Predicted Effects of Paired Sequence Swaps in a Minibinder Against Quinol Monooxygenase

The target is quinol monooxygenase, and the binder is a 92-residue minibinder.

Target sequence: MNDTKNPYVTVLWEARAKAGREAEMKAFMTAAVTPSRNDLGNIDYEAHEVEGQPGTFIIYERWENRDALDRHLSAPGCRNWCLSS

Starting binder sequence, the first parent: MKSDLEKIEELRRRVKSSKKLSAGQKIIFSVALDELEKMAKGKIKAKLELYNDPEGPVDNLMLISEPVELSEEEQEKNVEEMLKKILEILNQ

Backbone model:
């Protein structure tokens, strides 16, 4: 996580698909990892499905600065599955 | 009146013993409380967001942290906002 040596913006995120949307969430997360890692300013993007909870993910991200994160969050694909519209 | 650190330790106990929080939410809250200690030292700015749109496909709990230097006043506001948010979610 962040400390005095980490200059990056860090995101830690639990996303829990609603009942009946688990496969859709898995498809989204599976498809999202590589493009997110290629987004300008991305340092890390890791997504891990929680054992025993299909459709629930813990996502760890680091971004060069806040603008890079905000740009990522504003992308159309992300808006359907992320915070606020 | 309790210090921010004492409040943080009480919240750690509540998170650990909670029957409401998922395992994933407990992880997010544990990290959020660690970040809150760093916020009390003025080394970071952090925000916890809960997004449970009833029409959306997913419920989200997101912790965003960034390395900034904060004044004492900004630190206090930032800490109070985070504590309030944690309590709001725990009390749901």
């Amino acid at each position: 996580m962040n400390d005095t040596k980490n200059p990056y913006v860090t995101v830690l995120w639990e996303a829990r698909a609603k009942a009946g949307r688990e496969a859709e969430m898995k498809a989204f997360m599976t498809a999202a990892v590589t493009p997110s890692r290629n987004d300008l300013g991305n340092i890390d993007y890791e997504a891990h499905e929680v054992e025993g909870q299909p459709g629930t993910f813990i996502i760890y991200e680091r971004w060069e600065n806040r603008d890079a994160l905000d740009r990522h969050l504003s992308a159309p694909g992300c808006r359907n599955w992320c915070l606020s519209s | 009146m309790k210090s921010d650190l004492e409040k943080i330790e009480e919240l750690r106990r509540r998170v650990k013993s909670s029957k409401k929080l998922s395992a994933g939410q407990k992880i997010i809250f544990s990290v959020a409380l660690d970040e809150l200690e760093k916020m009390a030292k003025g080394k970071i700015k952090a925000k916890l967001e809960l997004y449970n749109d009833p029409e959306g496909p997913v419920d989200n709990l997101m912790l965003i942290s960034e390395p900034v230097e904060l004044s004492e006043e900004e630190q206090e506001k930032n800490v109070e906002e985070m504590l309030k948010k944690i309590l709001e979610i725990l009390n749901q």

All the structures and binding effects reported here were computed, and none was measured.

1. The first mutant combined A23->L and N60->V, and its predicted binding was improved over the parent. Position 23, on the binder's helix 2, touched the target only lightly before and after. Position 60 lies on the binder's strand 2, where N60 had packed on the target's W13. V60 kept that contact and added the target's A15, C82 and L83. A likely reason is that a nonpolar side chain suits this greasy patch better than a polar amide, although the two swaps were not separated. Two contacts were lost elsewhere: a backbone H-bond from binder Q25 to E14, and packing of binder I64 on L69. This mutant became the parent.

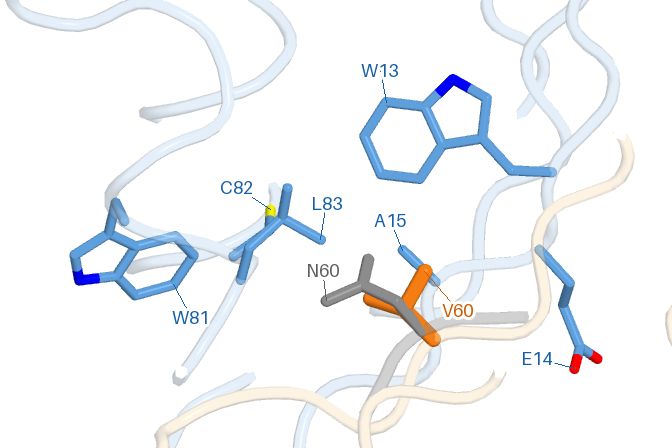
Close-up of N60->V with target residues W13, E14, A15, W81, C82 and L83; the old side chain is gray, the new one orange and the target blue. The close-ups each come from a single predicted structure, whose polar contacts are dashed; only those that persist from model to model count as bonds in the text.

2. The next mutant carried P54->F and P67->Y, and predicted binding was greatly reduced. In the parent, P54 sat in a binder loop and made a backbone H-bond to the target's K18, while P67, near the end of strand 2, packed on the target's P7, Y8 and V9. The model gave no reliable placement for the mutant, so its new contacts cannot be read. Both swaps put a large aromatic ring where a compact proline had been, and poor accommodation of that bulk is a possible cause. The parent was kept.

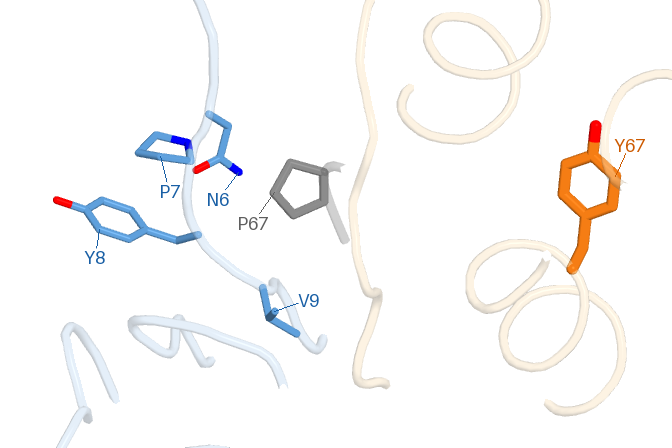
Close-up of P67->Y, with the mutant laid onto the earlier design's pose, near target residues N6, P7, Y8 and V9.

3. Q25->M and V58->I were tried together, and predicted binding was essentially unchanged. On helix 2, residue 25 touched the target's E14 and R16 only lightly with either side chain. On strand 2, V58 had packed on the target's A15, R16, A17, M25, W81 and C82; I58 held R16, A17, W81 and C82 but lost A15 and M25. Valine and isoleucine are both nonpolar and close in size, which probably explains the small effect. Binder D59 also gained a salt bridge with R16. The parent stayed in place.

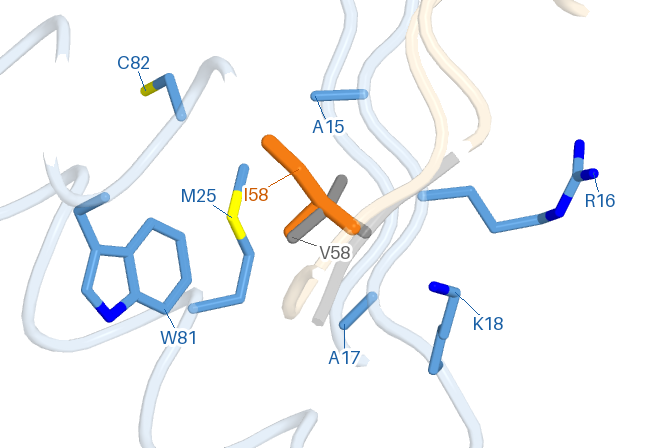
Close-up of V58->I with target residues A15, R16, A17, K18, M25, W81 and C82.

4. This mutant paired L63->F with I64->Q, neighbors on strand 2, and predicted binding was improved. F63 kept the backbone-to-backbone H-bond that L63 had made with the target's L12. Q64 still packed on V11, as I64 had, and added an H-bond to the target's R66. The polar amide could offer that arginine a partner that isoleucine could not, which may have helped; the share owed to F63 is unknown. The gain came despite the loss of a backbone H-bond from binder D53 to K18 and of V60's packing on A15. The mutant became the new parent.

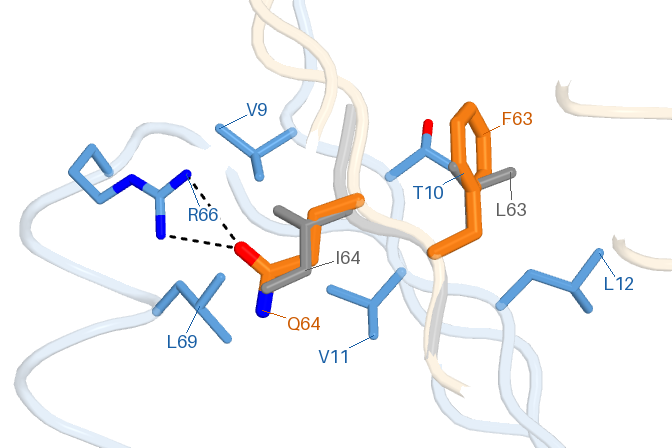
Close-up of L63->F and I64->Q with target residues V9, T10, V11, L12, R66 and L69.

5. With G56->F in a loop and V60->I on strand 2, predicted binding was greatly reduced. The contacts do not explain the drop. F56 kept G56's backbone H-bond to the target's K18 and added packing on N80, W81 and C82, while I60 kept V60's contact with L83 and added W13. Against these gains, binder P54 lost its backbone H-bond to K18, P67 lost V9, and binder K47 came close to the like-charged R66. Both swaps added bulk, so crowding is possible, but the contacts do not show it. The parent was retained.

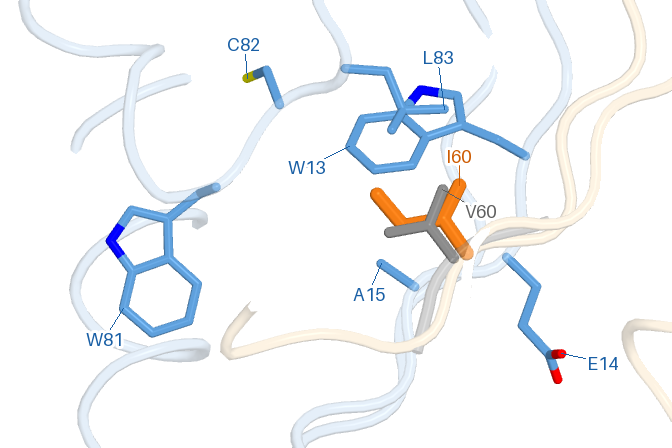
Close-up of V60->I with target residues W13, E14, A15, W81, C82 and L83.

6. P57->L and D59->I produced a mutant whose predicted binding was greatly reduced, and the binder settled in a different pose. P57, in the loop before strand 2, had shared a backbone-to-backbone H-bond with the target's K18 and packed on W81; L57 only grazed E14 and R16. D59 had paired with R16 through both backbone and a salt bridge, whereas I59 lightly touched V11, L12 and W13. Isoleucine has no charge to offer R16, which probably contributed. The parent did not change.

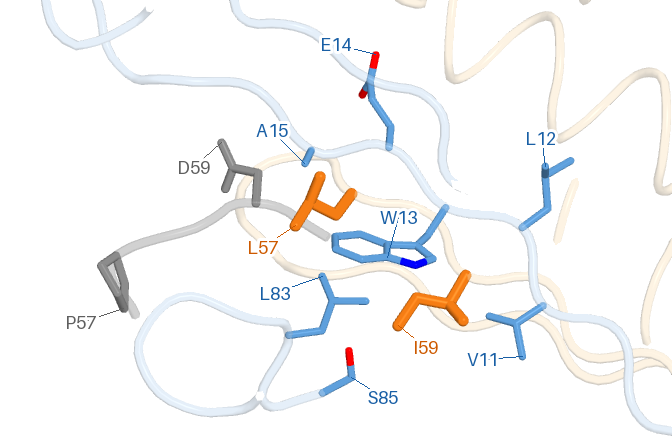
Close-up of P57->L and D59->I, with the old binder laid onto the new pose, near target residues V11, L12, W13, E14, A15, L83 and S85.

7. The strand 2 swaps V60->A and L61->K gave greatly reduced predicted binding. V60 had packed on the target's L83; A60 made only light contact with W13, E14, A15 and L83. K61 preserved the backbone-to-backbone H-bond between residue 61 and E14. The smaller alanine probably filled the nonpolar patch less well, though the effect of K61 cannot be separated from it. Binder D53 gained contacts with L83 and S84, and E66 packed on R66, but Q64 lost its H-bond to R66. The parent was carried on.

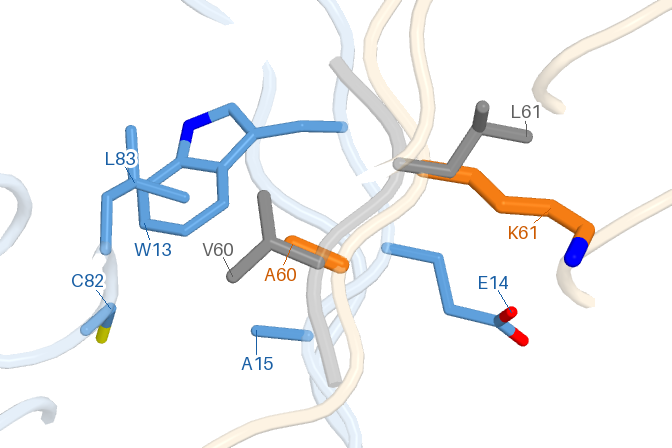
Close-up of V60->A and L61->K with target residues W13, E14, A15, C82 and L83.

8. Predicted binding was again greatly reduced when P57->D was joined to V58->Y. D57 kept the backbone pairing with the target's K18 and formed a salt bridge with R21, but P57's packing on W81 was gone. V58 had packed on R16 and W81; Y58 packed on M25 and W81, and its side chain made an H-bond to the backbone of W81. New polar contacts evidently did not rescue the model. Since isoleucine at 58 had been tolerated, the larger tyrosine ring may have been the poorer fit. The parent was unchanged.

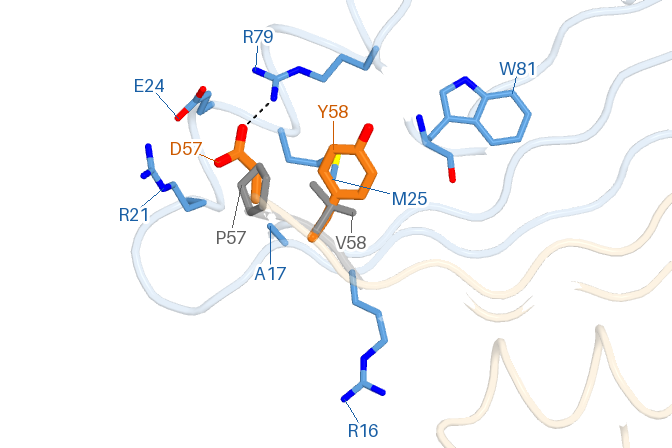
Close-up of P57->D and V58->Y with target residues R16, A17, R21, E24, M25, R79 and W81.

9. The mutant with S22->D and I28->P showed reduced predicted binding, a plain loss rather than a large one. S22, in the loop leading into helix 2, had made an H-bond to the target's E14. D22 came near that same acid with a like charge, while gaining a salt bridge with R16 and an H-bond to the target's Q53. Within helix 2, I28 had packed on L12, W13 and E14, and P28 only brushed L12 and E14. The lost nonpolar packing is a plausible cause, with the charge clash at 22 another. The parent remained.

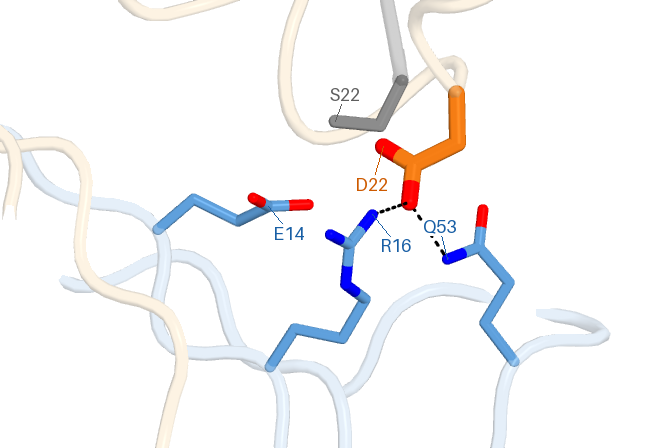
Close-up of S22->D with target residues E14, R16 and Q53.

10. V58->Y was then combined with P67->I, and predicted binding was greatly reduced. Y58 packed on the target's M25 and W81 and made side-chain H-bonds to the backbones of N80 and W81, but gave up V58's packing on R16. At the far end of strand 2, P67's packing on P7, Y8 and V9 shrank to light touches on K5, P7 and Y8. The weaker packing at 67 may have added to a poor fit at 58; the pair does not show which mattered more. The parent held.

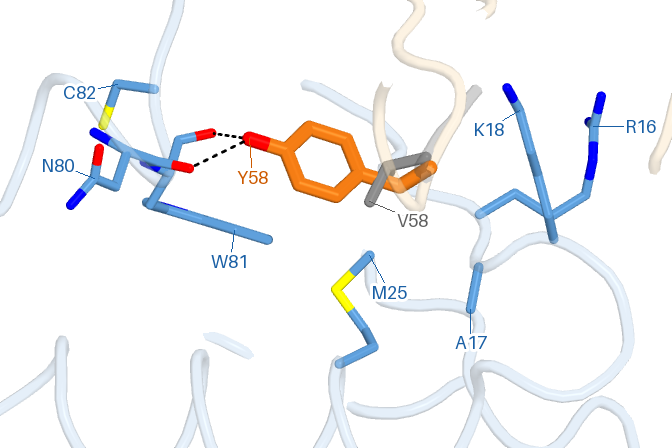
Close-up of V58->Y with target residues R16, A17, K18, M25, N80, W81 and C82.

11. V31->T on helix 2 and D53->N on strand 1 left predicted binding greatly reduced. The contacts give little warning of this. T31 still packed on the target's L12, as V31 had, and N53 gained a backbone H-bond to K18 where D53 had only lightly touched S84. Binder V60 also picked up A15. One tentative reason is that threonine sets a polar hydroxyl beside L12 in place of a fully nonpolar side chain. The parent was not replaced.

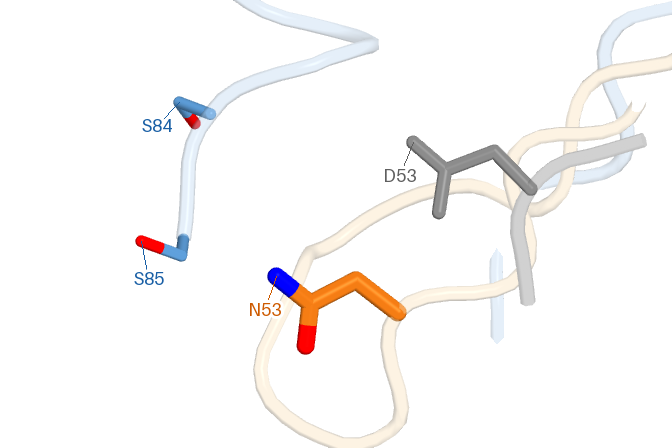
Close-up of D53->N, with the old binder laid onto the new pose, near target residues S84 and S85.

12. On strand 2, L61->F and E66->K together brought greatly reduced predicted binding. F61 kept the backbone-to-backbone H-bond with the target's E14. E66 had packed on V9 and formed a salt bridge with R66; K66 packed on both residues, but without the salt bridge. Lysine and arginine are both positively charged, so an attraction was probably exchanged for a repulsion. Q64 also lost its H-bond to R66. How much L61->F contributed is unknown. The parent was kept.

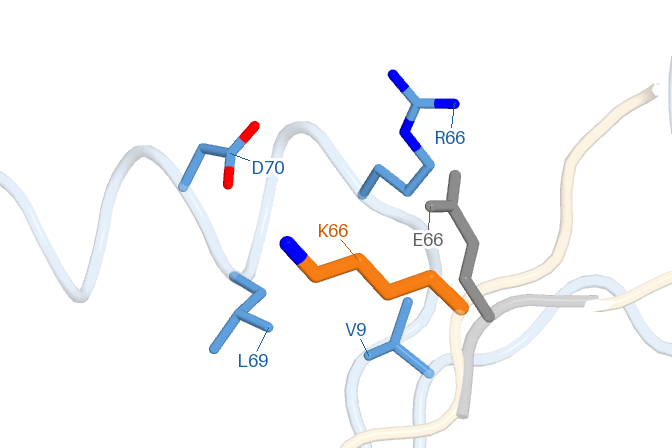
Close-up of E66->K with target residues V9, R66, L69 and D70.

13. D53->S and E55->Q, at the end of strand 1 and in the loop after it, gave improved predicted binding. Neither position made firm contact: S53 lightly touched the target's L83 where D53 had touched S84, and Q55 added a light touch on S85 to the one E55 had made on K18. The clearer change was elsewhere, where binder E49 formed a salt bridge with R66. That new charge pairing may explain part of the gain, even though Q64 lost its H-bond to R66. This mutant became the parent.

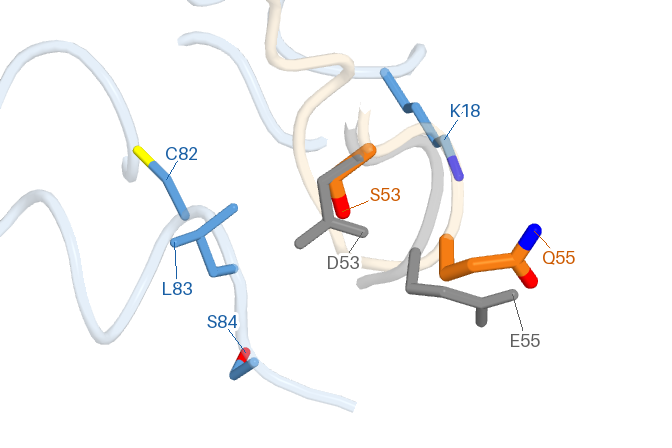
Close-up of D53->S and E55->Q with target residues K18, C82, L83 and S84.

14. Two helix 2 swaps, Q25->H and E35->R, left predicted binding essentially unchanged. H25 made an H-bond to the target's E14, which Q25 had only lightly touched. E35 had no steady target contact, and R35 merely grazed N6 and T10. Binder D59 lost its packing on R16. Both positions probably carry little of the modelled interface, so their chemistry could change at little cost. The parent stayed.

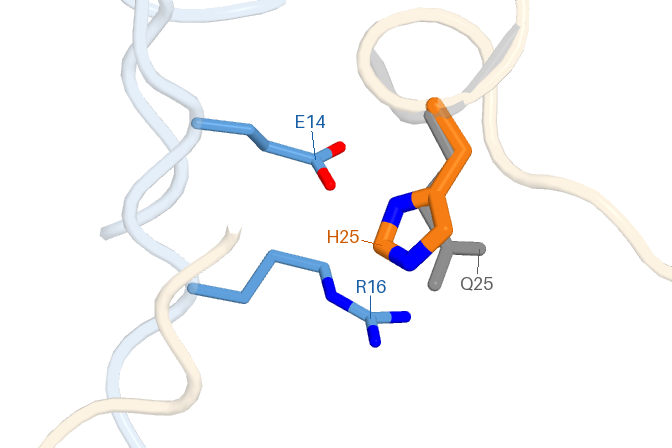
Close-up of Q25->H with target residues E14 and R16.

15. For S22->M with M62->L, predicted binding was also about level with the parent. M22 gave up S22's H-bond to the target's E14 and packed on R16 instead. On strand 2, L62 packed on V11, W13 and R79 exactly as M62 had, as might be expected of two nonpolar side chains of similar size. Binder I44 lost its packing on T4, and V60 exchanged C82 for W13. The parent was carried forward.

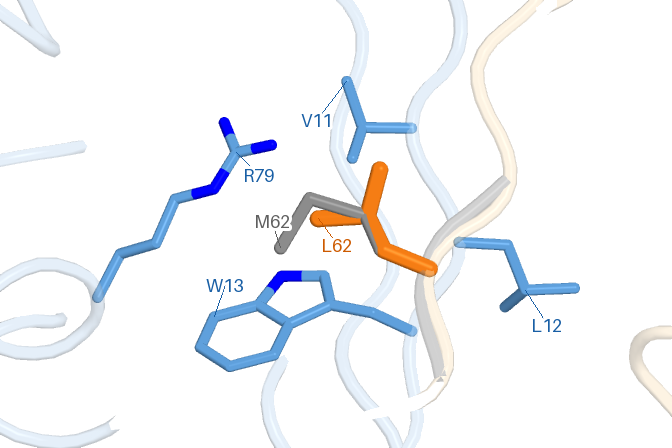
Close-up of M62->L with target residues V11, L12, W13 and R79.

16. D59->A and P67->G, both on strand 2, led to greatly reduced predicted binding and a different pose. D59 had held the target's R16 by backbone pairing, packing and a salt bridge; A59 paired by backbone with L12 instead. P67 had packed on P7, Y8 and V9, while G67 had no steady contact. Alanine cannot form a salt bridge and glycine has no side chain to pack, so both losses may have mattered. The parent was retained.

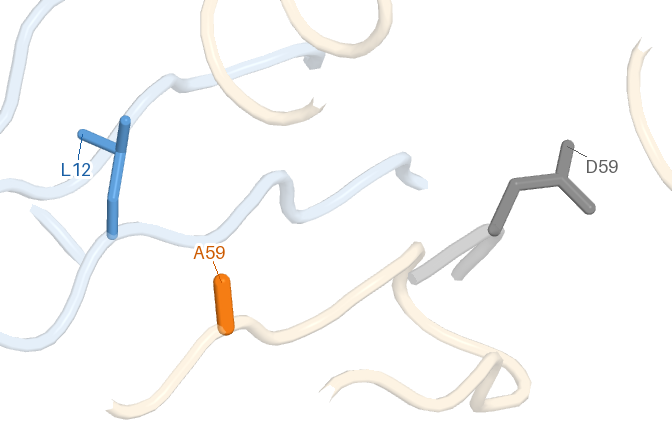
Close-up of D59->A, with the old binder laid onto the new pose, near target residue L12.

17. The mutant with D59->Y and V60->K had greatly reduced predicted binding. Y59 lost every D59 contact with the target's R16 and only brushed E14 and A15. K60 lost V60's packing on C82 and L83 and lightly touched E14. An uncharged ring could not replace the acid's salt bridge, and a charged lysine is poorly suited to a nonpolar patch; either may have contributed. Packing by binder I44, P57 and V58 on T4, W81 and R16 was lost as well. The parent was left as it stood.

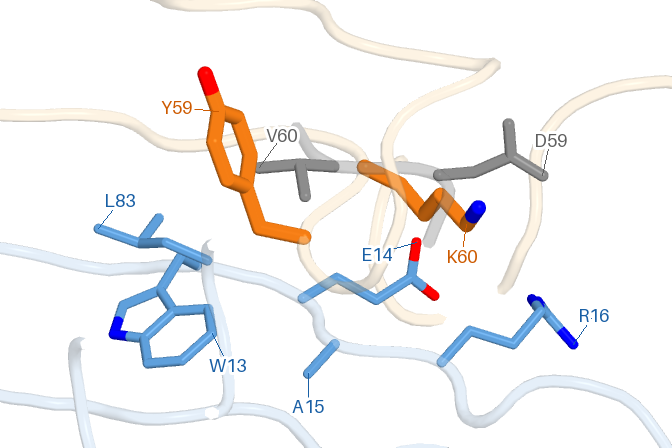
Close-up of D59->Y and V60->K, with the old binder laid onto the new pose, near target residues W13, E14, A15, R16 and L83.

The best design overall was the mutant from paragraph 13, which carried A23->L, N60->V, L63->F, I64->Q, D53->S and E55->Q. Its predicted binding was far better than that of the starting design.

Final binder sequence: MKSDLEKIEELRRRVKSSKKLSLGQKIIFSVALDELEKMAKGKIKAKLELYNSPQGPVDVLMFQSEPVELSEEEQEKNVEEMLKKILEILNQ

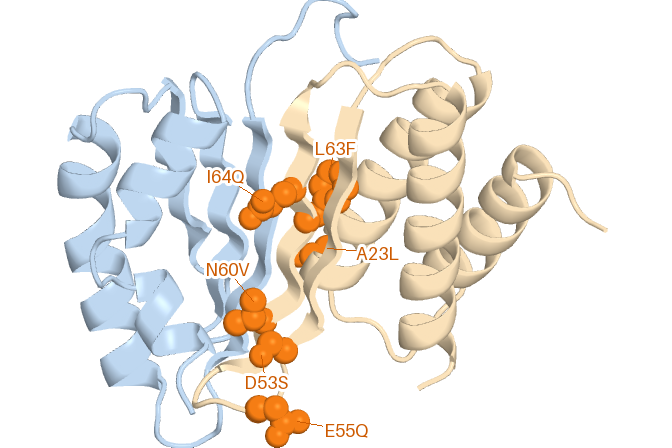
The whole final complex, with the target pale blue, the binder pale orange and the side chains that differ from the start shown as orange spheres.

What this target wants from a binder, as far as the predictions go, is a strand laid along its own residues 10 to 18. Binder residues 57, 59, 61, 63 and 65 supply the backbone pairing. That pairing was not enough alone, since mutants that kept it at 61 still lost predicted binding.

Side chains on this strand need to match their surroundings. The predictions favor an acid at 59, facing R16: isoleucine, alanine and tyrosine all came with large losses. They favor valine at 60, near W13, C82 and L83, over asparagine, alanine, isoleucine or lysine. Position 58 accepted valine or isoleucine but fared badly twice with tyrosine, and 62 accepted methionine or leucine. Proline was favored at 57 and 67, and glutamate at 66, opposite R66. Phenylalanine at 63 with glutamine at 64 was favored as a pair, as was serine at 53 with glutamine at 55.

On helix 2, nonpolar residues at 28 and 31 appear to suit L12, while 25 and 35 tolerated change. Position 22 tolerated methionine, but aspartate there coincided with a loss. The things to avoid are positive charge facing R66, loss of the acid at 59, and large rings in place of P54, G56, V58 or P67. Every mutant carried two swaps, so each of these single-position preferences remains an inference.